The target is the ribosomal silencing factor RsfS from Gammaproteobacteria: MSDITTLTSAVSPLAATQLSTEQLRDLVIDAMEDLKAQDISVLDVRAISDVTDIMIIASGASNRQVAAIANNVVEKAKAQGQQPVGTEGENNSEWVLVDLGDVIAHVMQPEVRAFYQLEKLWETAPEQVVNELASR

The starting design is a minibinder of 63 residues: SNKEKKKIVKEGKEILKEIGIKEEALEALAKLFDLAEKNPDPFTERFLEALLELAELIYEASQ

A model of the two together, with the target as the first chain:
Amino acid sequence: MSDITTLTSAVSPLAATQLSTEQLRDLVIDAMEDLKAQDISVLDVRAISDVTDIMIIASGASNRQVAAIANNVVEKAKAQGQQPVGTEGENNSEWVLVDLGDVIAHVMQPEVRAFYQLEKLWETAPEQVVNELASR
Amino acid sequence: SNKEKKKIVKEGKEILKEIGIKEEALEALAKLFDLAEKNPDPFTERFLEALLELAELIYEASQ
């Protein structure tokens, strides 16, 4: 009986294993902090949306910083096997959207962010929005 | 595609018109649909679907 020990790396091909929502969240936050994104806001939208779980919004002071932050989010996600579903807005980089499925990241210049107020869209439940209007 | 994006935006704008309620969240949503109508490039189809979904939920709650 021969006992041949083979030092074979049992490397499974990376199955299309998705990072958890929480792992994606932390990965995106870390990628944004790497390039000194400002005012990182995390919105858990699972109670309202069937499209995604979390939206993360952060600011870059210039179109160069916005583009750099968004690219770092894309590259860090790819490095962990998370292929982006899509990326939009890279051409002018006032607002770049990186869709990672369970997490959607928004990198925006501050004035664009203040004008569109994305945080407010999912802050209040639809029933409460209607009730608040009726009470005013 | 831009055709699908424009369809989503059109549906969202029709819903907001039917609601007729002015409120800060509705104003933000209307601004986003107006922006996407003029230039859909900064938006994925899935994000526009999330906006439409929100408009639909508010409409249903208002009935």
């Amino acid at each position: 009986m021969s006992d041949i020990t083979t030092l074979t790396s049992a490397v499974s091909p990376l199955a299309a294993t998705q990072l958890s929502t929480e792992q994606l969240r932390d990965l995106v936050i870390d990628a944004m902090e790497d390039l000194k994104a400002q005012d990182i806001s995390v919105l858990d939208v699972r109670a309202i949306s069937d499209v995604t779980d979390i939206m993360i919004i952060a600011s870059g002071a210039s179109n160069r910083q916005v583009a750099a932050i968004a690219n770092n989010v894309v590259e860090k996600a790819k490095a962990q096997g998370q292929q982006p579903v899509g990326t939009e807005g890279e051409n002018n980089s006032e607002w770049v959207l990186v869709d990672l499925g369970d997490v959607i990241a928004h990198v925006m210049q501050p004035e664009v962010r203040a004008f569109y107020q994305l945080e407010k869209l999912w802050e209040t439940a639809p029933e409460q929005v209607v009730n608040e209007l009726a009470s005013r | 595609s831009n055709k699908e994006k424009k369809k989503i935006v059109k549906e969202g704008k029709e819903i907001l018109k039917e609601i007729g309620i002015k409120e800060e969240a509705l104003e933000a949503l209307a601004k986003l649909f107006d922006l996407a109508e003029k230039n859909p490039d900064p938006f994925t189809e899935r994000f526009l679907e999330a906006l439409l979904e929100l408009a639909e939920l508010i409409y249903e709650a208002s009935q």

The site on RsfS combines a sheet surface carrying Met55, Trp95, Leu97 and His106 with a helical stretch carrying Phe115, Tyr116, Leu121 and Trp122. The target loop from Ile48 to Thr52 and the acidic Glu88 and Asp99 border this largely hydrophobic patch. The three-helix binder meets it mainly through helices 2 and 3 and the loop between them. All structures and binding effects described here are computed, and none is measured. Each mutant is made from and compared with the current lead, initially the starting design.

With L57I, the predicted hold of the binder on the target is essentially unchanged. Leu57, in binder helix 3, rests against target Ile48 and Pro126, whereas isoleucine only grazes Ile48. Binder Leu54 picks up target Pro126, while binder Ile58 and Ser62 lose their contacts. This end of the helix appears to tolerate some repacking, and leucine stays.

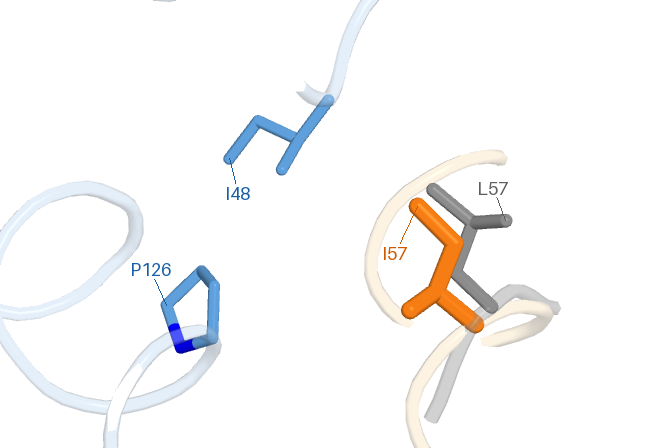
L57I beside target Ile48 and Pro126, with the old side chain in gray, the new one in orange and target residues in blue. The close-ups each come from a single predicted structure, whose polar contacts are dashed; a bond that most other predictions lack is treated as absent in the text.

F47S alters binder helix 3, and the modelled grip is greatly loosened. Phe47 sits among target Met55, Trp95, Leu97, His106 and Trp122, while the serine mutant cannot be placed reliably on the target. A small hydroxyl side chain probably leaves this hydrophobic pocket empty. The mutation is dropped.

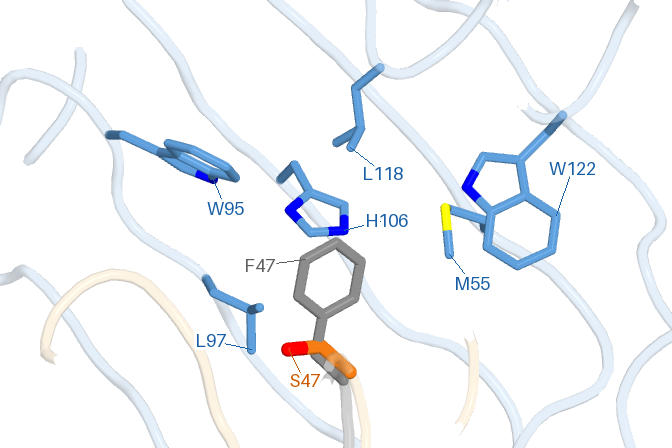
F47S among target Met55, Trp95, Leu97, His106 and Trp122.

The L32S mutant is predicted to bind less avidly than the current lead. Leu32 projects from binder helix 2 toward target Trp95, Tyr116, Leu118 and Leu121. With serine, no dependable bound arrangement emerges, plausibly because it is too short and polar to cover these aromatic and aliphatic side chains. Leucine is retained.

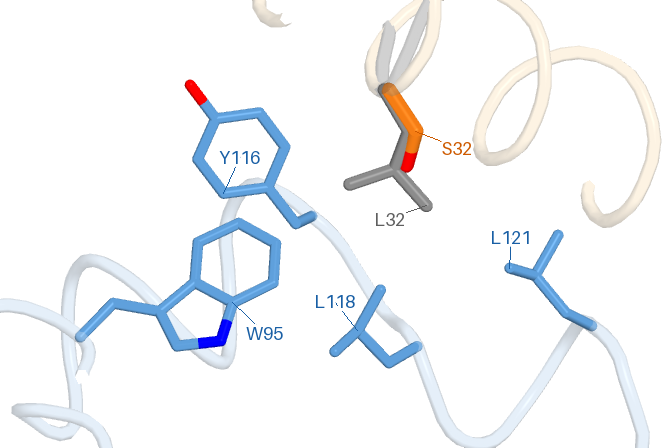
L32S with target Trp95, Tyr116, Leu118 and Leu121.

If K5H is made, binding is expected to be comparable. Lys5, in binder helix 1, forms a salt bridge with target Glu88, and histidine finds no lasting partner. Elsewhere, binder Leu35 gains contact with target Trp95. Either the salt bridge contributes little or the added packing offsets its loss. The current lead stands.

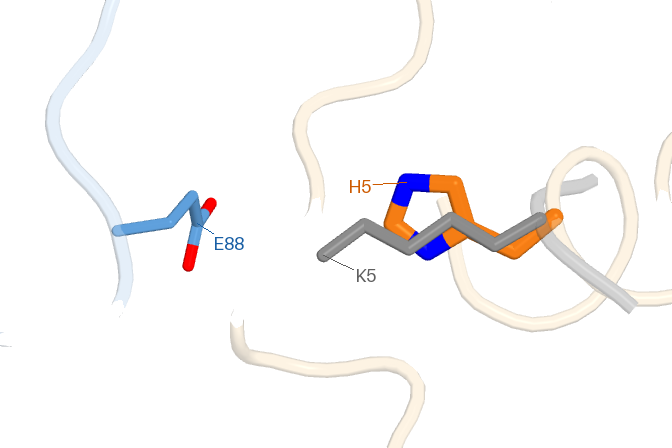
K5H near target Glu88.

The computed binding outcome for L29D is a large loss. Leu29, in binder helix 2, lies against target Leu121, and the aspartate mutant has no well-defined position on the target. A likely explanation is the cost of stripping water from a carboxylate to set it against a leucine, which offers neither a countercharge nor a side-chain hydrogen bond. The mutant is set aside.

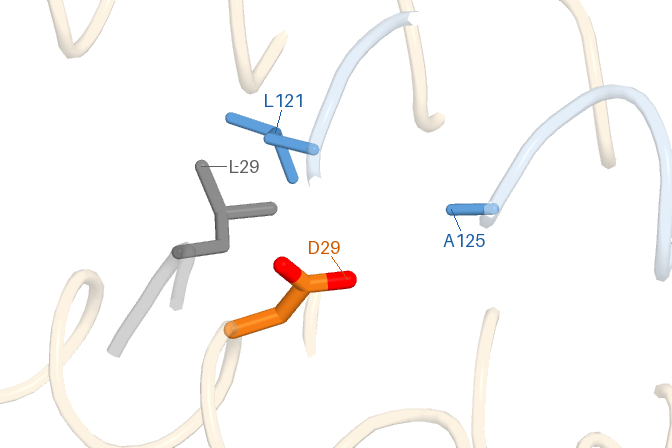
L29D with target Leu121 and Ala125.

With F47M, the predicted hold loosens sharply. Methionine keeps binder position 47 hydrophobic, yet the contacts of the ring with target Met55, Trp95, Leu97, His106 and Trp122 give way to an uncertain complex. Together with F47S, this suggests that the pocket needs the broad, rigid shape of an aromatic ring as well as nonpolar character. Phe47 remains.

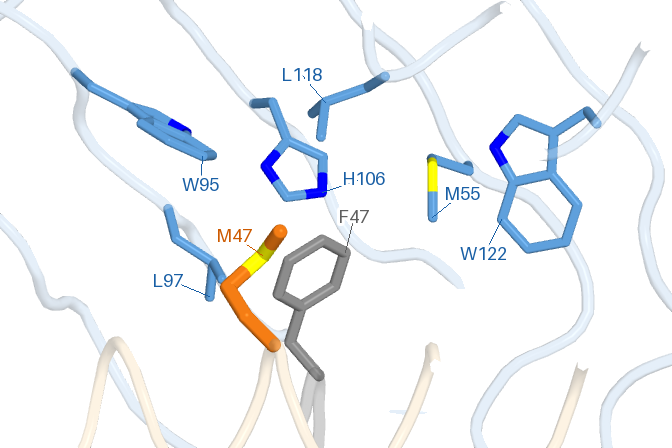
F47M among target Met55, Trp95, Leu97, His106 and Trp122.

A50W changes binder helix 3, and the computed grip is loosened. Ala50 sets its methyl group against target Val51, whereas the placement of the tryptophan mutant is unresolved. The helix probably runs too close to the target loop here to admit an indole ring, and alanine is kept.

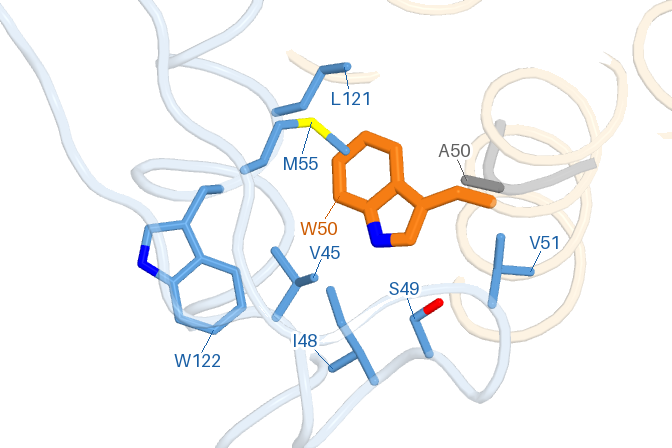
A50W with target Ile48, Val51, Met55, Leu121 and Trp122.

The A28I mutant is predicted to bind more avidly than the current lead. Ala28, in binder helix 2, scarcely reaches target Tyr116, Gln117 and Leu121, while isoleucine settles against Gln117 and Leu121. Binder Thr44 also gains contact with target Gly86 and a hydrogen bond to Asp99, although binder Leu32, Leu57 and Ser62 lose some packing. The larger aliphatic group seems to fill space that alanine leaves open. This mutant becomes the current lead.

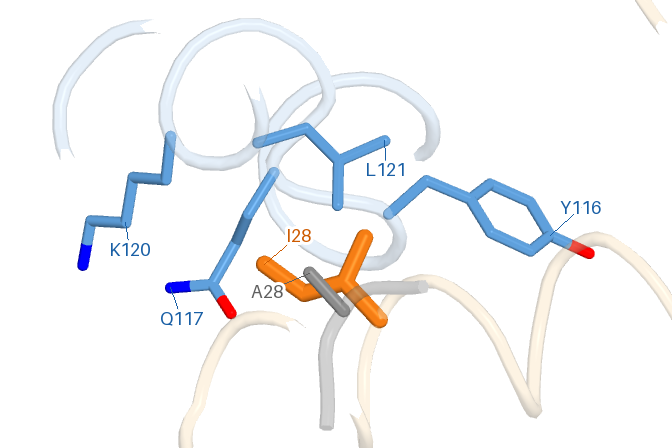
A28I with target Tyr116, Gln117, Lys120 and Leu121.

If A61E is made, binding is expected to be poorer. Ala61, near the end of binder helix 3, touches target Glu132, whereas glutamate lies against Val129 instead. Binder Leu32 and Leu35 gain packing, but binder Glu53 loses its packing against target Ser49. Repulsion from target Glu132 may account for the result, and the mutation is not kept.

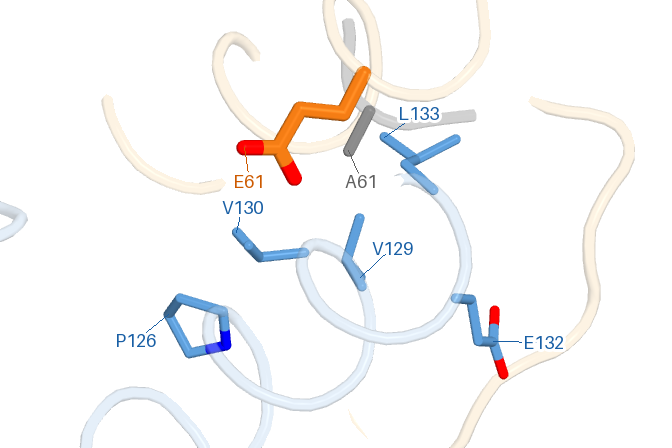
A61E with target Pro126, Val129, Glu132 and Leu133.

For L32R, the predicted outcome is a large loss of binding. In the current lead, binder Leu32 contacts target Trp95 and Tyr116, and arginine leaves the complex without a trustworthy geometry. Its long, charged side chain is presumably hard to bury here. Serine and arginine together point to a need for a medium-sized nonpolar residue, and leucine stays.

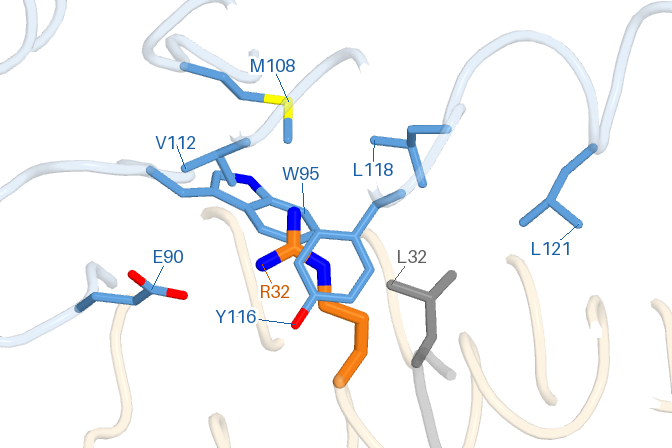
L32R overlaid on the pose of the earlier design, with target Trp95, Tyr116, Leu118 and Leu121.

With I58F, the modelled hold on the target tightens. Ile58, in binder helix 3, contacts target Val129 in the current lead, while phenylalanine lies against Pro126. Binder Glu24 and Leu32 gain contacts with target Lys120 and Leu118, respectively, and binder Phe47 and Glu53 lose some packing. Aromatic rings often pair well with proline, but the gain could also stem from these wider adjustments. The current lead is now A28I/I58F.

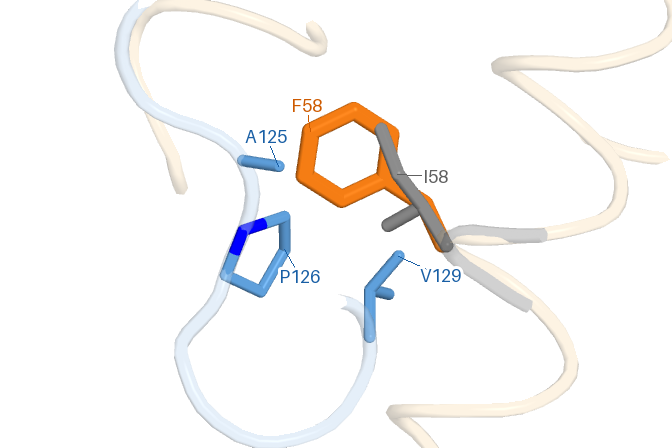
I58F with target Ala125, Pro126 and Val129.

I28E alters binder helix 2, and the predicted grip is much weaker. Ile28 now lies against target Gln117, Lys120 and Leu121, while the glutamate mutant cannot be positioned with any certainty. The nearby target lysine apparently does not compensate for placing a charge on nonpolar surface. Isoleucine, favored over both alanine and glutamate, is retained.

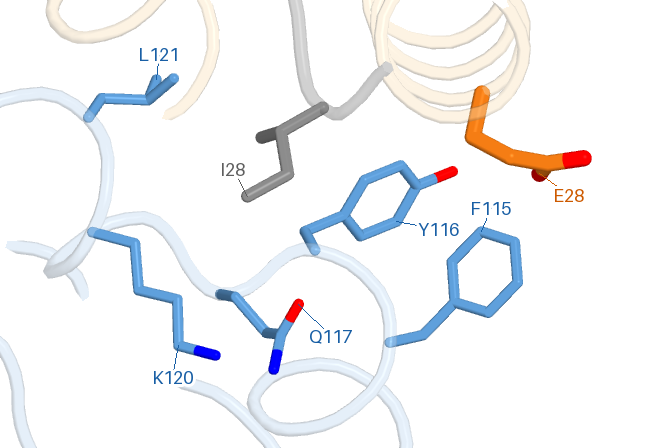
I28E overlaid on the pose of the earlier design, with target Tyr116, Gln117, Lys120 and Leu121.

The E49F mutant is expected to bind less avidly than the current lead. Glu49, in binder helix 3, only brushes target Val51, and phenylalanine does no more. Binder Thr44 loses its hydrogen bond to target Asp99, and binder Leu51 and Glu53 lose packing against target Trp122 and Ser49, respectively. The ring seems to unsettle its neighbors without adding useful contact, so Glu49 stays.

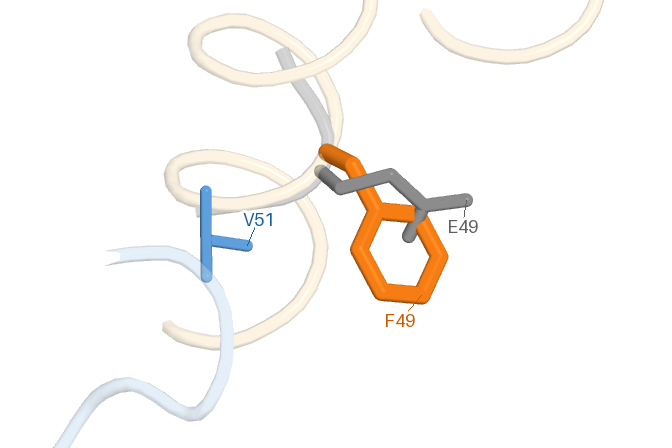
E49F near target Val51.

If P42A is made, binding is predicted to be better. Both residues, in the binder loop between helices 2 and 3, make only glancing contact with target Glu88 and Gly89. With alanine, however, binder Asp41 forms a backbone hydrogen bond with target Gly89, and binder Phe43 reaches target Leu97. Against this, Asp41 approaches the like-charged target Glu88, binder Thr44 loses its hydrogen bond to target Asp99, and binder Leu32 and Phe47 shed some packing. Removing the proline ring may let the loop fit more closely. A28I/P42A/I58F becomes the current lead.

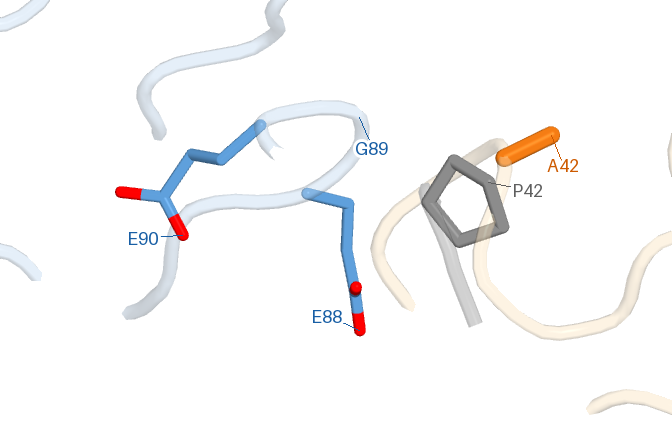
P42A with target Glu88, Gly89 and Glu90.

The computed binding outcome for E23L is a wash. Glu23, in the binder loop before helix 2, skims target Gln128, and leucine makes similarly faint contact with Gln128, Val129 and Glu132. The position seems too peripheral for a hydrophobic side chain to become buried, and the mutation is not carried forward.

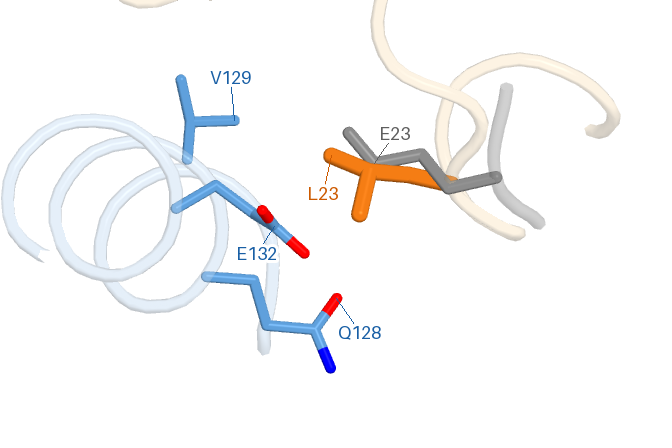
E23L with target Gln128, Val129 and Glu132.

With D41P, the predicted hold loosens. Proline in the binder loop keeps the backbone hydrogen bond to target Gly89 and removes the negative charge beside target Glu88. Binder Ile21 and Ile28 gain packing, while binder Glu23 moves near the like-charged target Glu132. These contacts do not clearly explain the loss, although proline may restrict the loop unfavorably. Asp41 is kept.

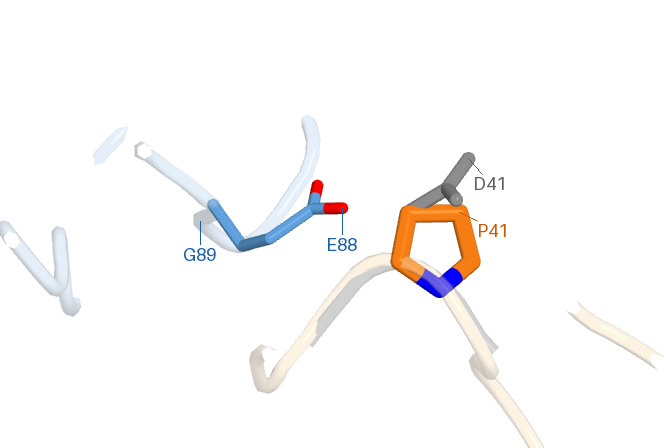
D41P with target Glu88 and Gly89.

A42H modifies the same binder loop, and the modelled grip is loosened. Ala42 has little contact with target Glu88 and Gly89, whereas histidine reaches target Trp95. Binder Phe43 loses target Leu97, although binder Leu57 and Ala61 gain contacts farther away. Since alanine is favored over both proline and histidine, a small residue here may help the neighboring loop residues to seat. Alanine remains.

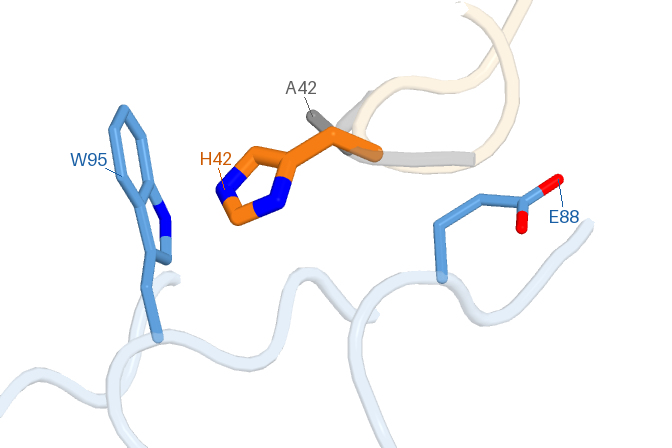
A42H with target Glu88 and Trp95.

The F58N mutant is predicted to bind about as well as the current lead. Binder Phe58, which now rests on target Ala125, gives way to an asparagine against Pro126. Binder Phe47 regains target Trp95, and binder Thr44 exchanges target Gly86 and Leu97 for Thr87. An aromatic ring thus appears unnecessary at position 58, and the effect of I58F may owe more to removing a beta-branched residue from the helix. Phe58 stays.

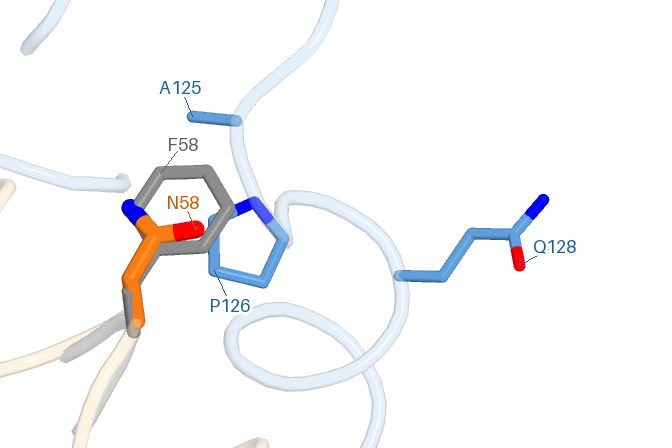
F58N with target Ala125, Pro126 and Gln128.

If D41K is made, binding is expected to be comparable. Lysine in the binder loop preserves the backbone hydrogen bond with target Gly89 and ends the like-charge pairing with target Glu88, but forms no salt bridge. Read alongside D41P, this suggests that backbone freedom matters more than charge at position 41. The current lead is unchanged.

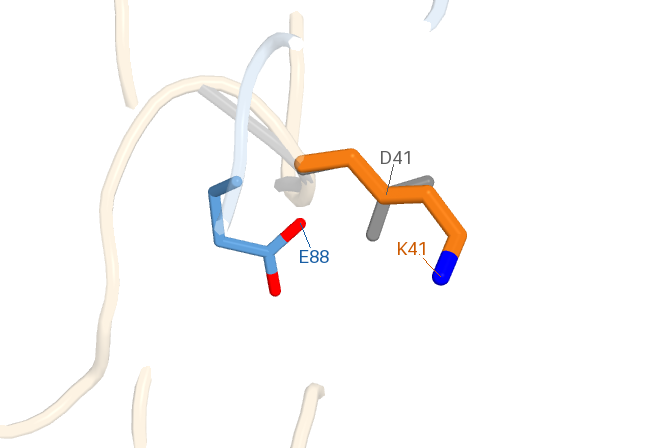
D41K near target Glu88.

The best design overall is A28I/P42A/I58F, which is predicted to bind far better than the starting design: SNKEKKKIVKEGKEILKEIGIKEEALEILAKLFDLAEKNPDAFTERFLEALLELAELFYEASQ

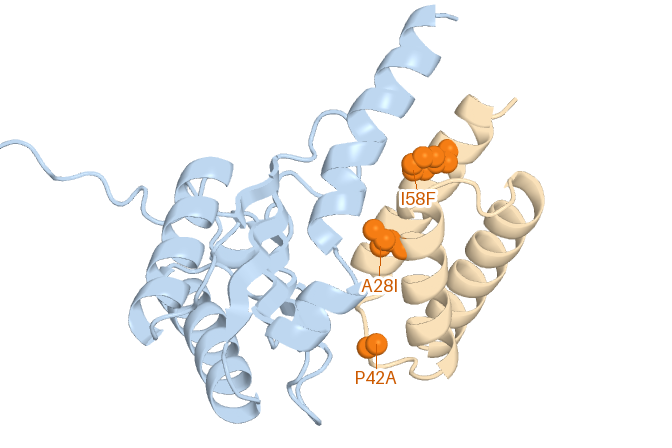
The whole final complex, with the target in pale blue, the binder in pale orange and the side chains of A28I/P42A/I58F as orange spheres.

Against RsfS, the predictions favor a closely fitted hydrophobic center. Binder position 47 is best served by phenylalanine in the pocket around target Met55, Leu97 and His106, where even methionine falls well short. On binder helix 2, the preferred residues are aliphatic: Ile28 against target Gln117 and Leu121, Leu29 against target Leu121, and Leu32 against target Trp95 and Tyr116. Alanine suits binder position 50, opposite target Val51, and position 42, in the loop that bonds to target Gly89. Polar links from binder Lys31, Arg46 and Glu53 to the target's Phe115 backbone, Asp99 and Ser49, respectively, appear in both the starting and final designs, although no mutant tests them.

Binder position 58 favors phenylalanine over isoleucine but also accepts asparagine, and positions 5, 23 and 57 tolerate the substitutions tried, as position 41 tolerates lysine. The predictions argue against charge at binder positions 28, 29 and 32, serine at 32 or 47, bulky rings at 42, 49 or 50, proline at 41 or 42, and an acidic side chain at 61, next to target Glu132.